# A minibinder against a Streptomyces DUF317 domain-containing protein

The binder covers a broad surface of this Streptomyces DUF317 domain-containing protein, taking in the N-terminal helical region, an exposed strand edge and several neighboring loops. It is 74 residues long and meets the target with a strand, two helices and its own loops. All structures here are models, and every effect on binding comes from a computed interface score rather than an experiment.

Target sequence: MTERQLAAFADTHLWRVPFDTSPRHLVGPGDDRRVTHVLAAAGWTPVSDPLASEIVLSSPDHRHSLQFEPRSSTSAWWRLRAQSTDAEPGWYAEFGELVPAEVLAAVAEALVLPPPSEPQDTLTAARDAGWDIDARGVADSPDRACRIERLREADSTTAWYVRAHDPYRGPQGPRLWHAMFEARTPEHLVQAFVTALADPAPVQRGMHER

Starting binder: MAFWRPEIPIKVGSAVYKLRLEFPEGLTVEEVEFIARIYARRFVERVGYGLTEEEAQRVIEEIVRQVVEKYRRR

Here is the predicted structure of the unmutated complex.
Amino acid sequence: MTERQLAAFADTHLWRVPFDTSPRHLVGPGDDRRVTHVLAAAGWTPVSDPLASEIVLSSPDHRHSLQFEPRSSTSAWWRLRAQSTDAEPGWYAEFGELVPAEVLAAVAEALVLPPPSEPQDTLTAARDAGWDIDARGVADSPDRACRIERLREADSTTAWYVRAHDPYRGPQGPRLWHAMFEARTPEHLVQAFVTALADPAPVQRGMHER
Amino acid sequence: MAFWRPEIPIKVGSAVYKLRLEFPEGLTVEEVEFIARIYARRFVERVGYGLTEEEAQRVIEEIVRQVVEKYRRR
């Protein structure tokens, strides 16, 4: 084959050249539609603004919203909100561009299901996956590139902060993404995030994907 | 015709990858290397966040080296 023919073959077959990638905190964003599909299947609908460059989905009862803002000027591309009600306080969570869609989809799935009736240990999956959890409740991934921090607020509520760093340089290198769960965020959502994040199973990505 | 589909393990820092590449059968080693280099360059463009040019080139050459080695051992 000529070089032109070889290049044409490679270019047409790039989408057929998948790779498995792990650990979960380093796999890249994948397909953002995985997240929005979960919510749409549960009856969430877009809040229309044809002039905005973002997508906002609202729950059927309007209690919750998910904002997806690609190319946000902030580091947060995903924002999840709950409005206050007479029965429950509102809350807020945000996620960076490079948070894997599989992890966000697990949070969305947990949100659309009834909350569990029993308290659960938020960090169980990380502990089971061999993350190092110190006396302060800080969990570090085995490769040290991802950290989950439990932050006690002045009012005794707990916020959660998660960050992942460059796999080559680790925690001394650039931050790739963050996640933040405001205090009062239902803890089973944080648990779903941690469970999906700590899952050792590789995920598949394609060379044509961002 | 049929395809050759080698699996190429690659690490970039603590990130672990397994590339499932695809080549038409009946190529020379030089033709396999040419295609492998295109695949490797695109892979680094996709996953090479924060790599220097030298680091990226090392990943490319390692992918190509593994592909050529596996092909010669067929």

Every swap is made in the binder and judged against the current lead, initially the starting design.

Round 1. Isoleucine in place of Leu19 leaves the score about level, and the lead is unchanged. Both side chains rest against the target's Phe19 from the binder's strand, so this hydrophobic contact appears to accept either branching pattern.

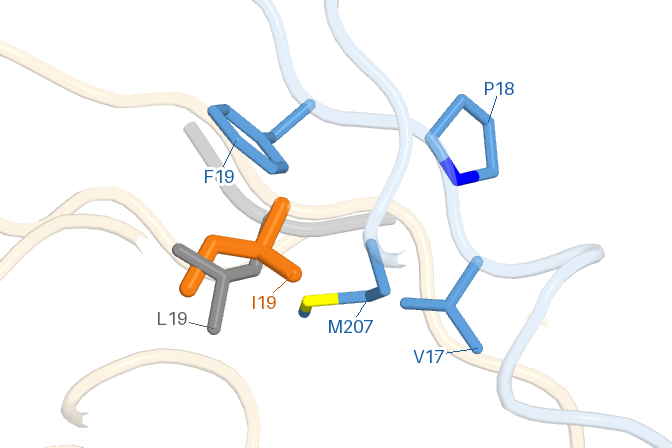
Isoleucine in place of Leu19 near target Val17, Pro18, Phe19 and Met207, with the old side chain gray, the new one orange and target residues blue. These views use one predicted model apiece and draw its polar contacts as dashes; the text goes by what most predictions agree on, which may be fewer bonds.

Round 2. Glutamine in place of Lys18 makes no real difference to predicted binding and is not kept. This strand position loses its salt bridge and packing with target Asp20 but retains the backbone hydrogen bond. The backbone pairing seems to matter more than the charge.

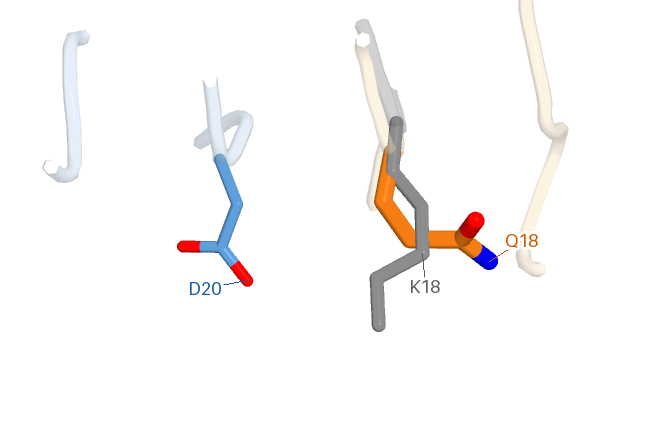
Glutamine in place of Lys18, beside target Asp20.

Round 3. Leucine in place of Val16 is predicted to weaken binding greatly, and the lead stands. Valine pairs its backbone with target Ser22, while the variant has no reliable docked model. Leucine favors strands less than valine does, but the contacts leave the size of the loss unexplained.

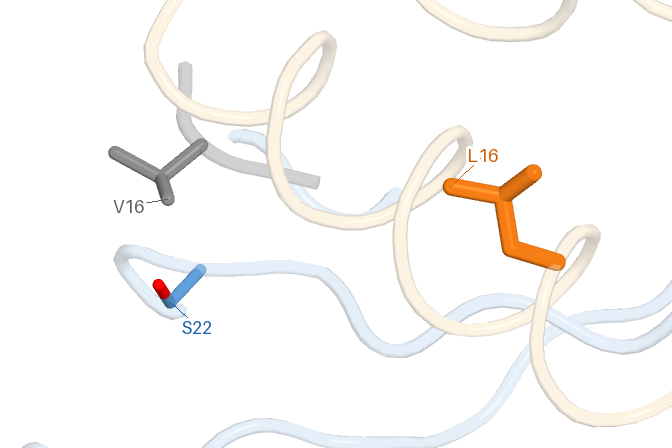
Leucine in place of Val16, overlaid on the lead's pose beside target Ser22.

Round 4. Asparagine in place of Lys18 scores on a par with the lead and is set aside. Again the backbone bond to target Asp20 survives without the salt bridge, and binder Arg46 also stops packing against target Arg210. A second neutral side chain supports the view that this lysine's charge is dispensable.

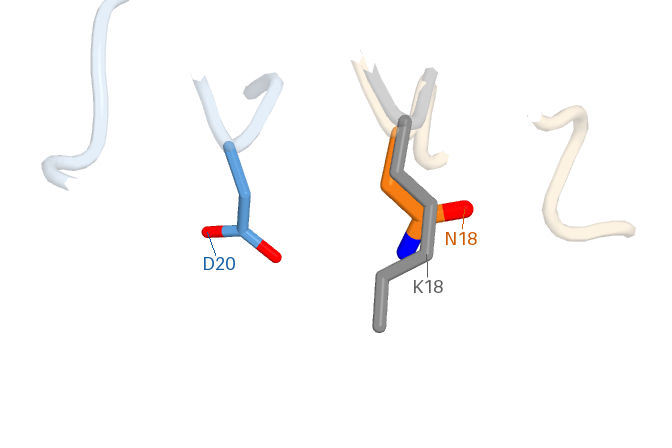
Asparagine in place of Lys18, beside target Asp20.

Round 5. Alanine in place of Gly13 is far inferior by the score and is dropped. This loop glycine only grazes target Pro167 and Tyr168, yet with alanine the binder cannot be placed with confidence. The turn may need backbone angles that suit glycine, or may lack room for a methyl group.

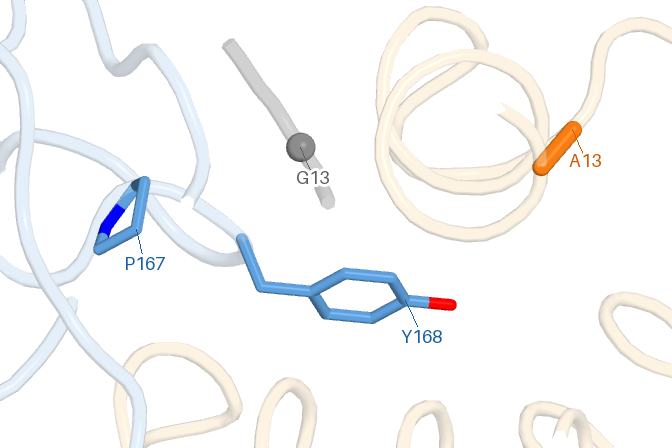
Alanine in place of Gly13, overlaid on the lead's pose near target Pro167 and Tyr168.

Round 6. With leucine in place of Arg20, predicted binding weakens sharply, so arginine stays. At the end of the strand, it pairs its backbone with target Pro18, lies against that ring and forms a salt bridge with target Asp20. Leucine yields no trustworthy pose, perhaps because it offers the carboxylate no polar partner.

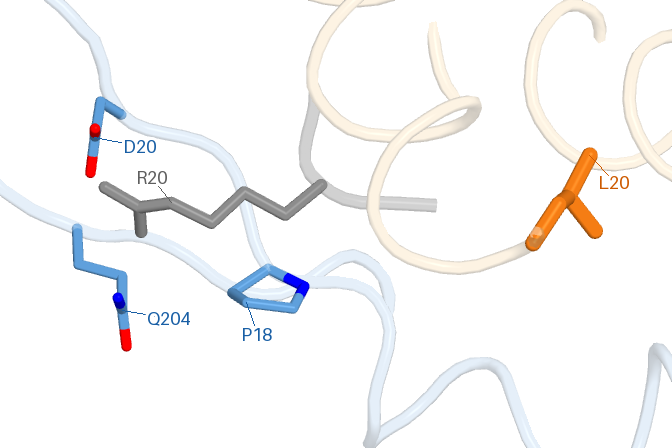
Leucine in place of Arg20, overlaid on the lead's pose near target Pro18, Asp20 and Gln204.

Round 7. Glutamate in place of Tyr17, together with glutamine in place of Phe34, is far inferior by the score, and neither is kept. The strand tyrosine covers target Phe19 and Thr21, and the first-helix phenylalanine covers target Glu3, Leu6 and Ala7. The variant's docking is uncertain. An acid near target Asp20 could be unfavorable, but this round cannot separate the swaps.

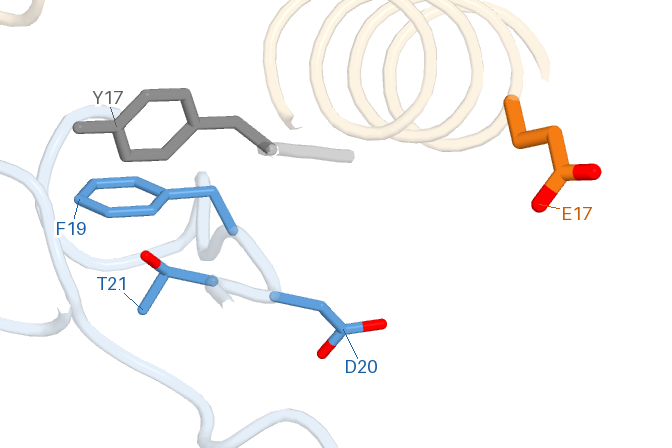
Glutamate in place of Tyr17, overlaid on the lead's pose near target Phe19, Asp20 and Thr21.

Round 8. Glutamine in place of Glu22 and lysine in place of Glu55 leave predicted binding much the same, and the lead holds. In its loop, Gln22 turns a glancing contact with target His13 into packing. On the second helix, Lys55 still leans on target Tyr168 but loses the salt bridge to target Arg169. Either both effects are small or they offset each other.

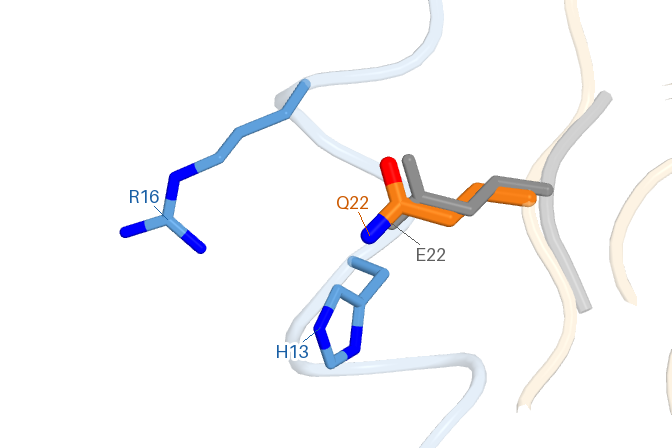
Glutamine in place of Glu22, near target His13 and Arg16.

Round 9. Arginine in place of Val16, along with arginine in place of Gly48, is predicted to strengthen binding, and this design becomes the current lead. Binder Arg16 keeps the backbone pairing with target Ser22 and adds another hydrogen bond to it, so bulk alone is unlikely to explain round 3. In the loop after the first helix, where glycine had no steady contact, Arg48 forms a salt bridge with target Glu97 and packs against target Leu98 and Arg210, despite the latter's like charge. Elsewhere, binder Arg42 gains a salt bridge to target Asp11, while binder Arg20 loses hold of target Pro18. The new polar contacts plausibly help, though neither swap can be credited alone.

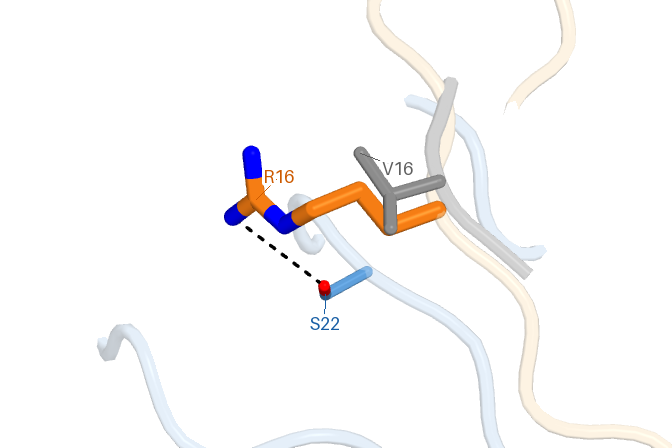
Arginine in place of Val16, beside target Ser22.

Round 10. Histidine in place of Arg20 is superior by the score and joins the current lead. It trades the salt bridge with target Asp20 for a hydrogen bond and packing, and restores both the backbone bond and the packing with target Pro18. Binder Lys18 meanwhile loses its own bridge to Asp20. Taken with round 6, this suggests that position 20 needs a hydrogen-bonding side chain more than a full positive charge.

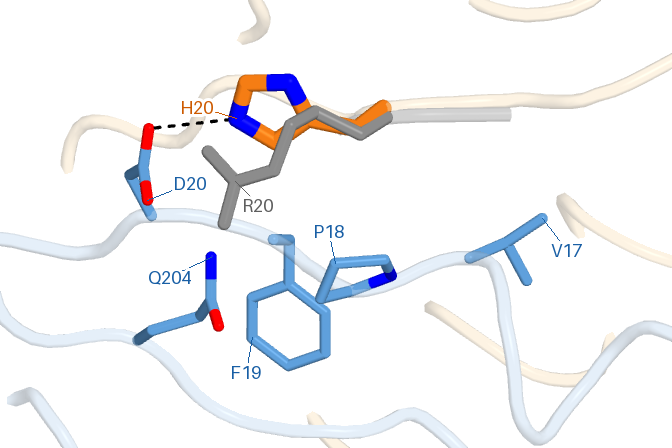
Histidine in place of Arg20, near target Pro18, Phe19, Asp20 and Gln204.

Round 11. Leucine in place of Arg46 is predicted to weaken binding severely and is discarded. From the first helix, arginine lies along target Met207 and hydrogen-bonds to the backbone of target Glu209. The variant has no dependable pose, probably because leucine lacks both the reach and the donors to hold this loop.

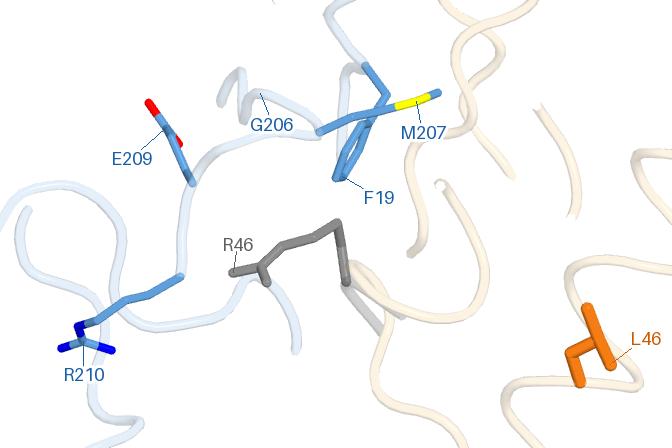
Leucine in place of Arg46, overlaid on the lead's pose near target Met207, Glu209 and Arg210.

Round 12. Tryptophan in place of Tyr39 ties with the lead, which keeps tyrosine. Both first-helix rings contact target Ala10 and Val17. Tryptophan gives up target Leu14 for Phe9 and hydrogen-bonds to the Ala10 backbone, while binder Phe3 loses that same Phe9. The larger ring seems merely to redistribute the packing.

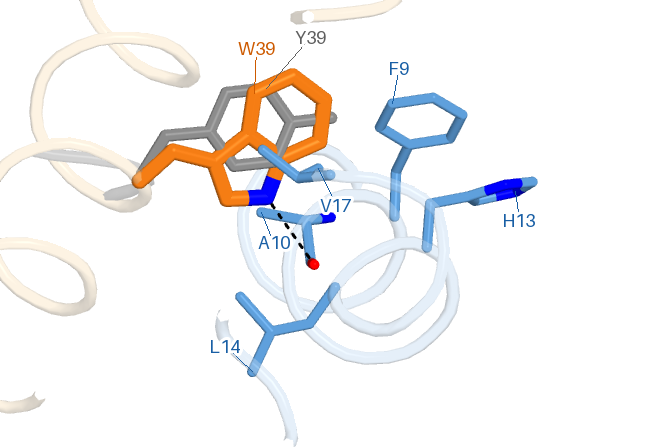
Tryptophan in place of Tyr39, near target Phe9, Ala10, Leu14 and Val17.

Round 13. Aspartate in place of Glu31 is neutral by the score and is not adopted. Early in the first helix, the shorter acid still touches target Leu6 but loses the hydrogen bond to the backbone of target Met1. That bond, at a probably mobile chain end, appears to add little.

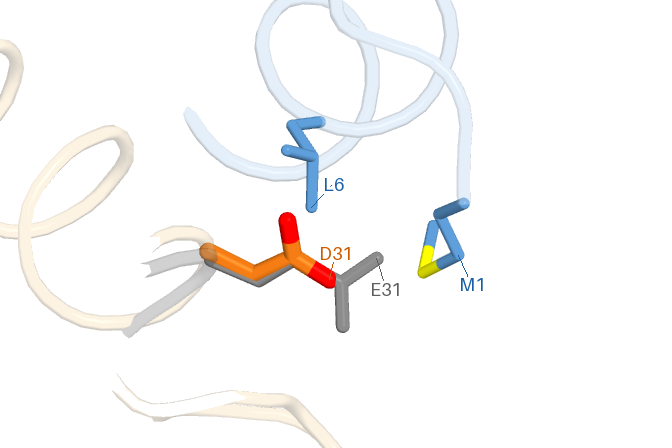
Aspartate in place of Glu31, near target Met1 and Leu6.

Round 14. Phenylalanine in place of Tyr17 leaves predicted binding essentially unchanged, and the lead stays. The ring covers target Phe19 and Thr21 as before, with some contacts shifting elsewhere. The tyrosine hydroxyl therefore seems unimportant.

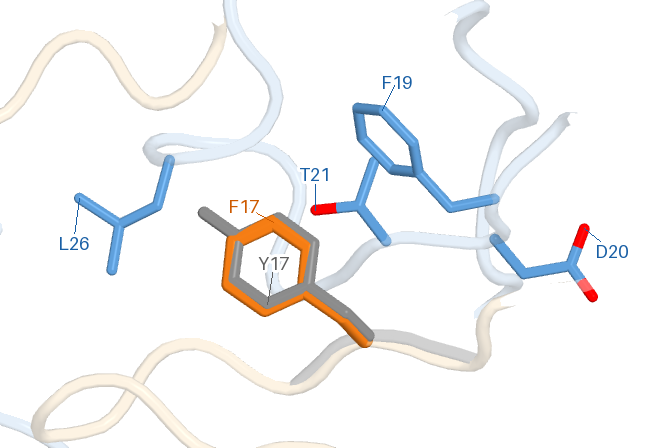
Phenylalanine in place of Tyr17, near target Phe19, Asp20, Thr21 and Leu26.

Round 15. Lysine in place of Tyr17 is predicted to strengthen binding and is carried into the current lead. It gives up target Phe19, still packs against target Thr21, and adds hydrogen bonds to Thr21 and the backbone of target Leu26. Binder Ser14 and Tyr49 also gain bonds to the backbones of target Pro167 and Leu26, respectively. A flexible chain tipped with donors apparently suits these oxygen partners better than either ring, and glutamate could not donate such bonds.

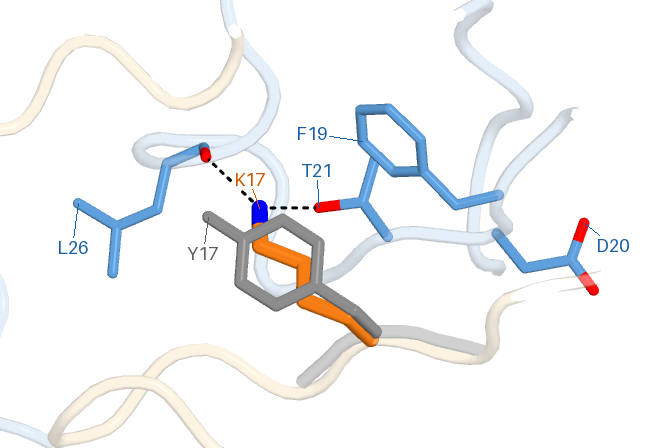
Lysine in place of Tyr17, near target Phe19, Asp20, Thr21 and Leu26.

Round 16. Histidine in place of Tyr49, with proline in place of Leu51, is inferior by the score, so both are dropped. In the loop between the helices, Tyr49 hydrogen-bonds to the backbone of target Leu26 and packs against target Leu26, Pro167 and Leu176. Histidine retains only Leu176 and picks up target Leu98. Proline touches target Tyr168 as leucine does. The lost tyrosine contacts may be responsible, but proline could also distort the loop.

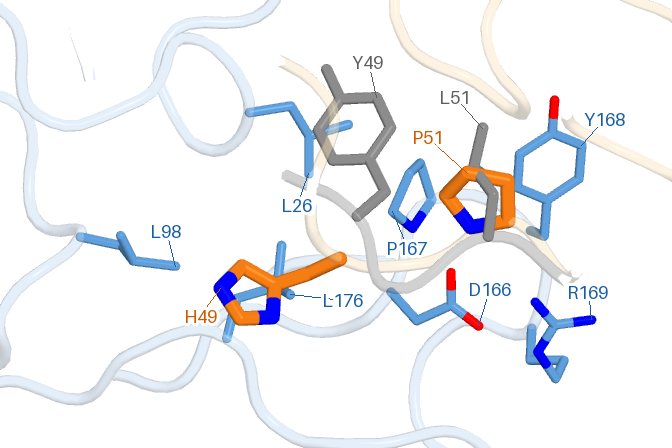
Histidine in place of Tyr49 and proline in place of Leu51, near target Leu26, Leu98, Pro167, Tyr168 and Leu176.

Round 17. Serine in place of Phe34 scores about even, and phenylalanine remains. Packing against target Glu3, Leu6 and Ala7 shrinks to a faint touch on Leu6, so the ring looks dispensable. This points toward Glu17 as the problem in round 7, although both the lead and the replacement at position 34 differ.

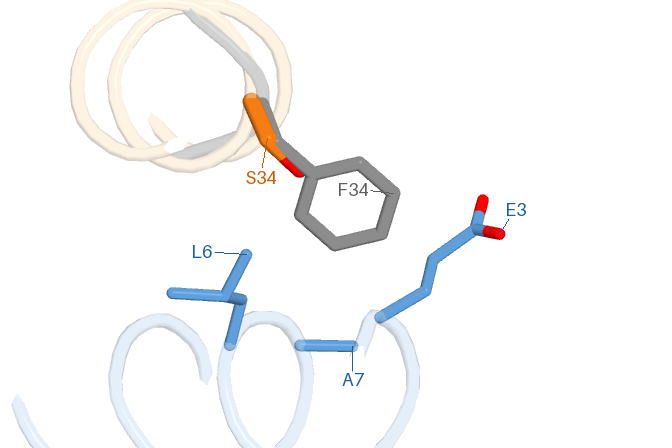
Serine in place of Phe34, near target Glu3, Leu6 and Ala7.

Round 18. Serine in place of Lys18, combined with tryptophan in place of Tyr49, is predicted to weaken binding, and the lead stands. Ser18 keeps the backbone bond to target Asp20. Trp49 preserves tyrosine's packing and adds target Asp166, but loses the hydrogen bond to target Leu26. Binder Lys17 and Ser14 also lose their bonds to the target's Leu26 and Pro167 backbones. Given the earlier tolerance at position 18, tryptophan is the likelier cause, though it is not tested alone.

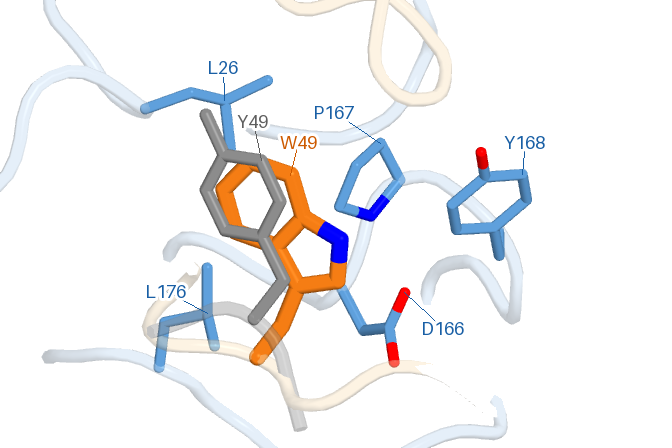
Tryptophan in place of Tyr49, near target Leu26, Asp166, Pro167, Tyr168 and Leu176.

The best design is the lead from round 15, carrying Arg16, Lys17, His20 and Arg48. It is far superior to the start by the score, and its interface is modelled with confidence.

Final binder: MAFWRPEIPIKVGSARKKLHLEFPEGLTVEEVEFIARIYARRFVERVRYGLTEEEAQRVIEEIVRQVVEKYRRR

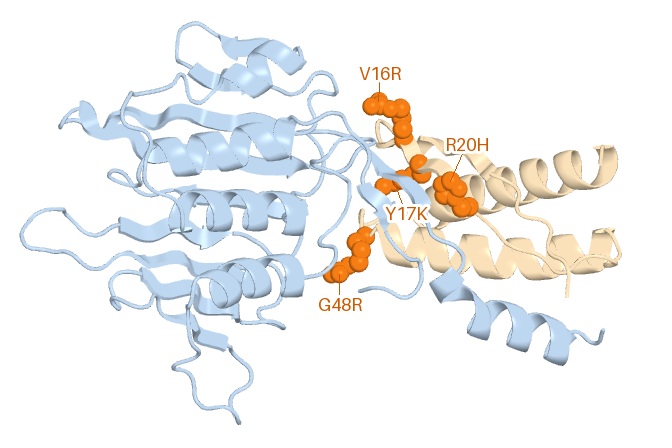
The final complex, with the target pale blue, the binder pale orange and the side chains that differ from the start as orange spheres.

For this target, the predictions favor a binder strand that pairs with the backbone at target Pro18, Asp20 and Ser22 and carries hydrogen-bond donors: lysine at 17 for target Thr21 and Leu26, and histidine at 20 for target Asp20. Arginines at 16 and 48, facing target Ser22 and Glu97, are favored as a pair. Worth keeping are Gly13 in its turn, Arg46 against the target loop around Glu209, and probably Tyr49, which combines packing with a bond to the target's Leu26 backbone.

Hydrophobic contact with the target's Phe19 and N-terminal helix runs through binder positions 19, 35, 38, 39 and 43, with similar side chains accepted at 19 and 39 and the others untested. Binder positions 18, 31 and 34 appear forgiving. The predictions argue against alanine at 13 and leucine at 16, 20 or 46 and, less certainly, against glutamate at 17 and histidine or tryptophan at 49.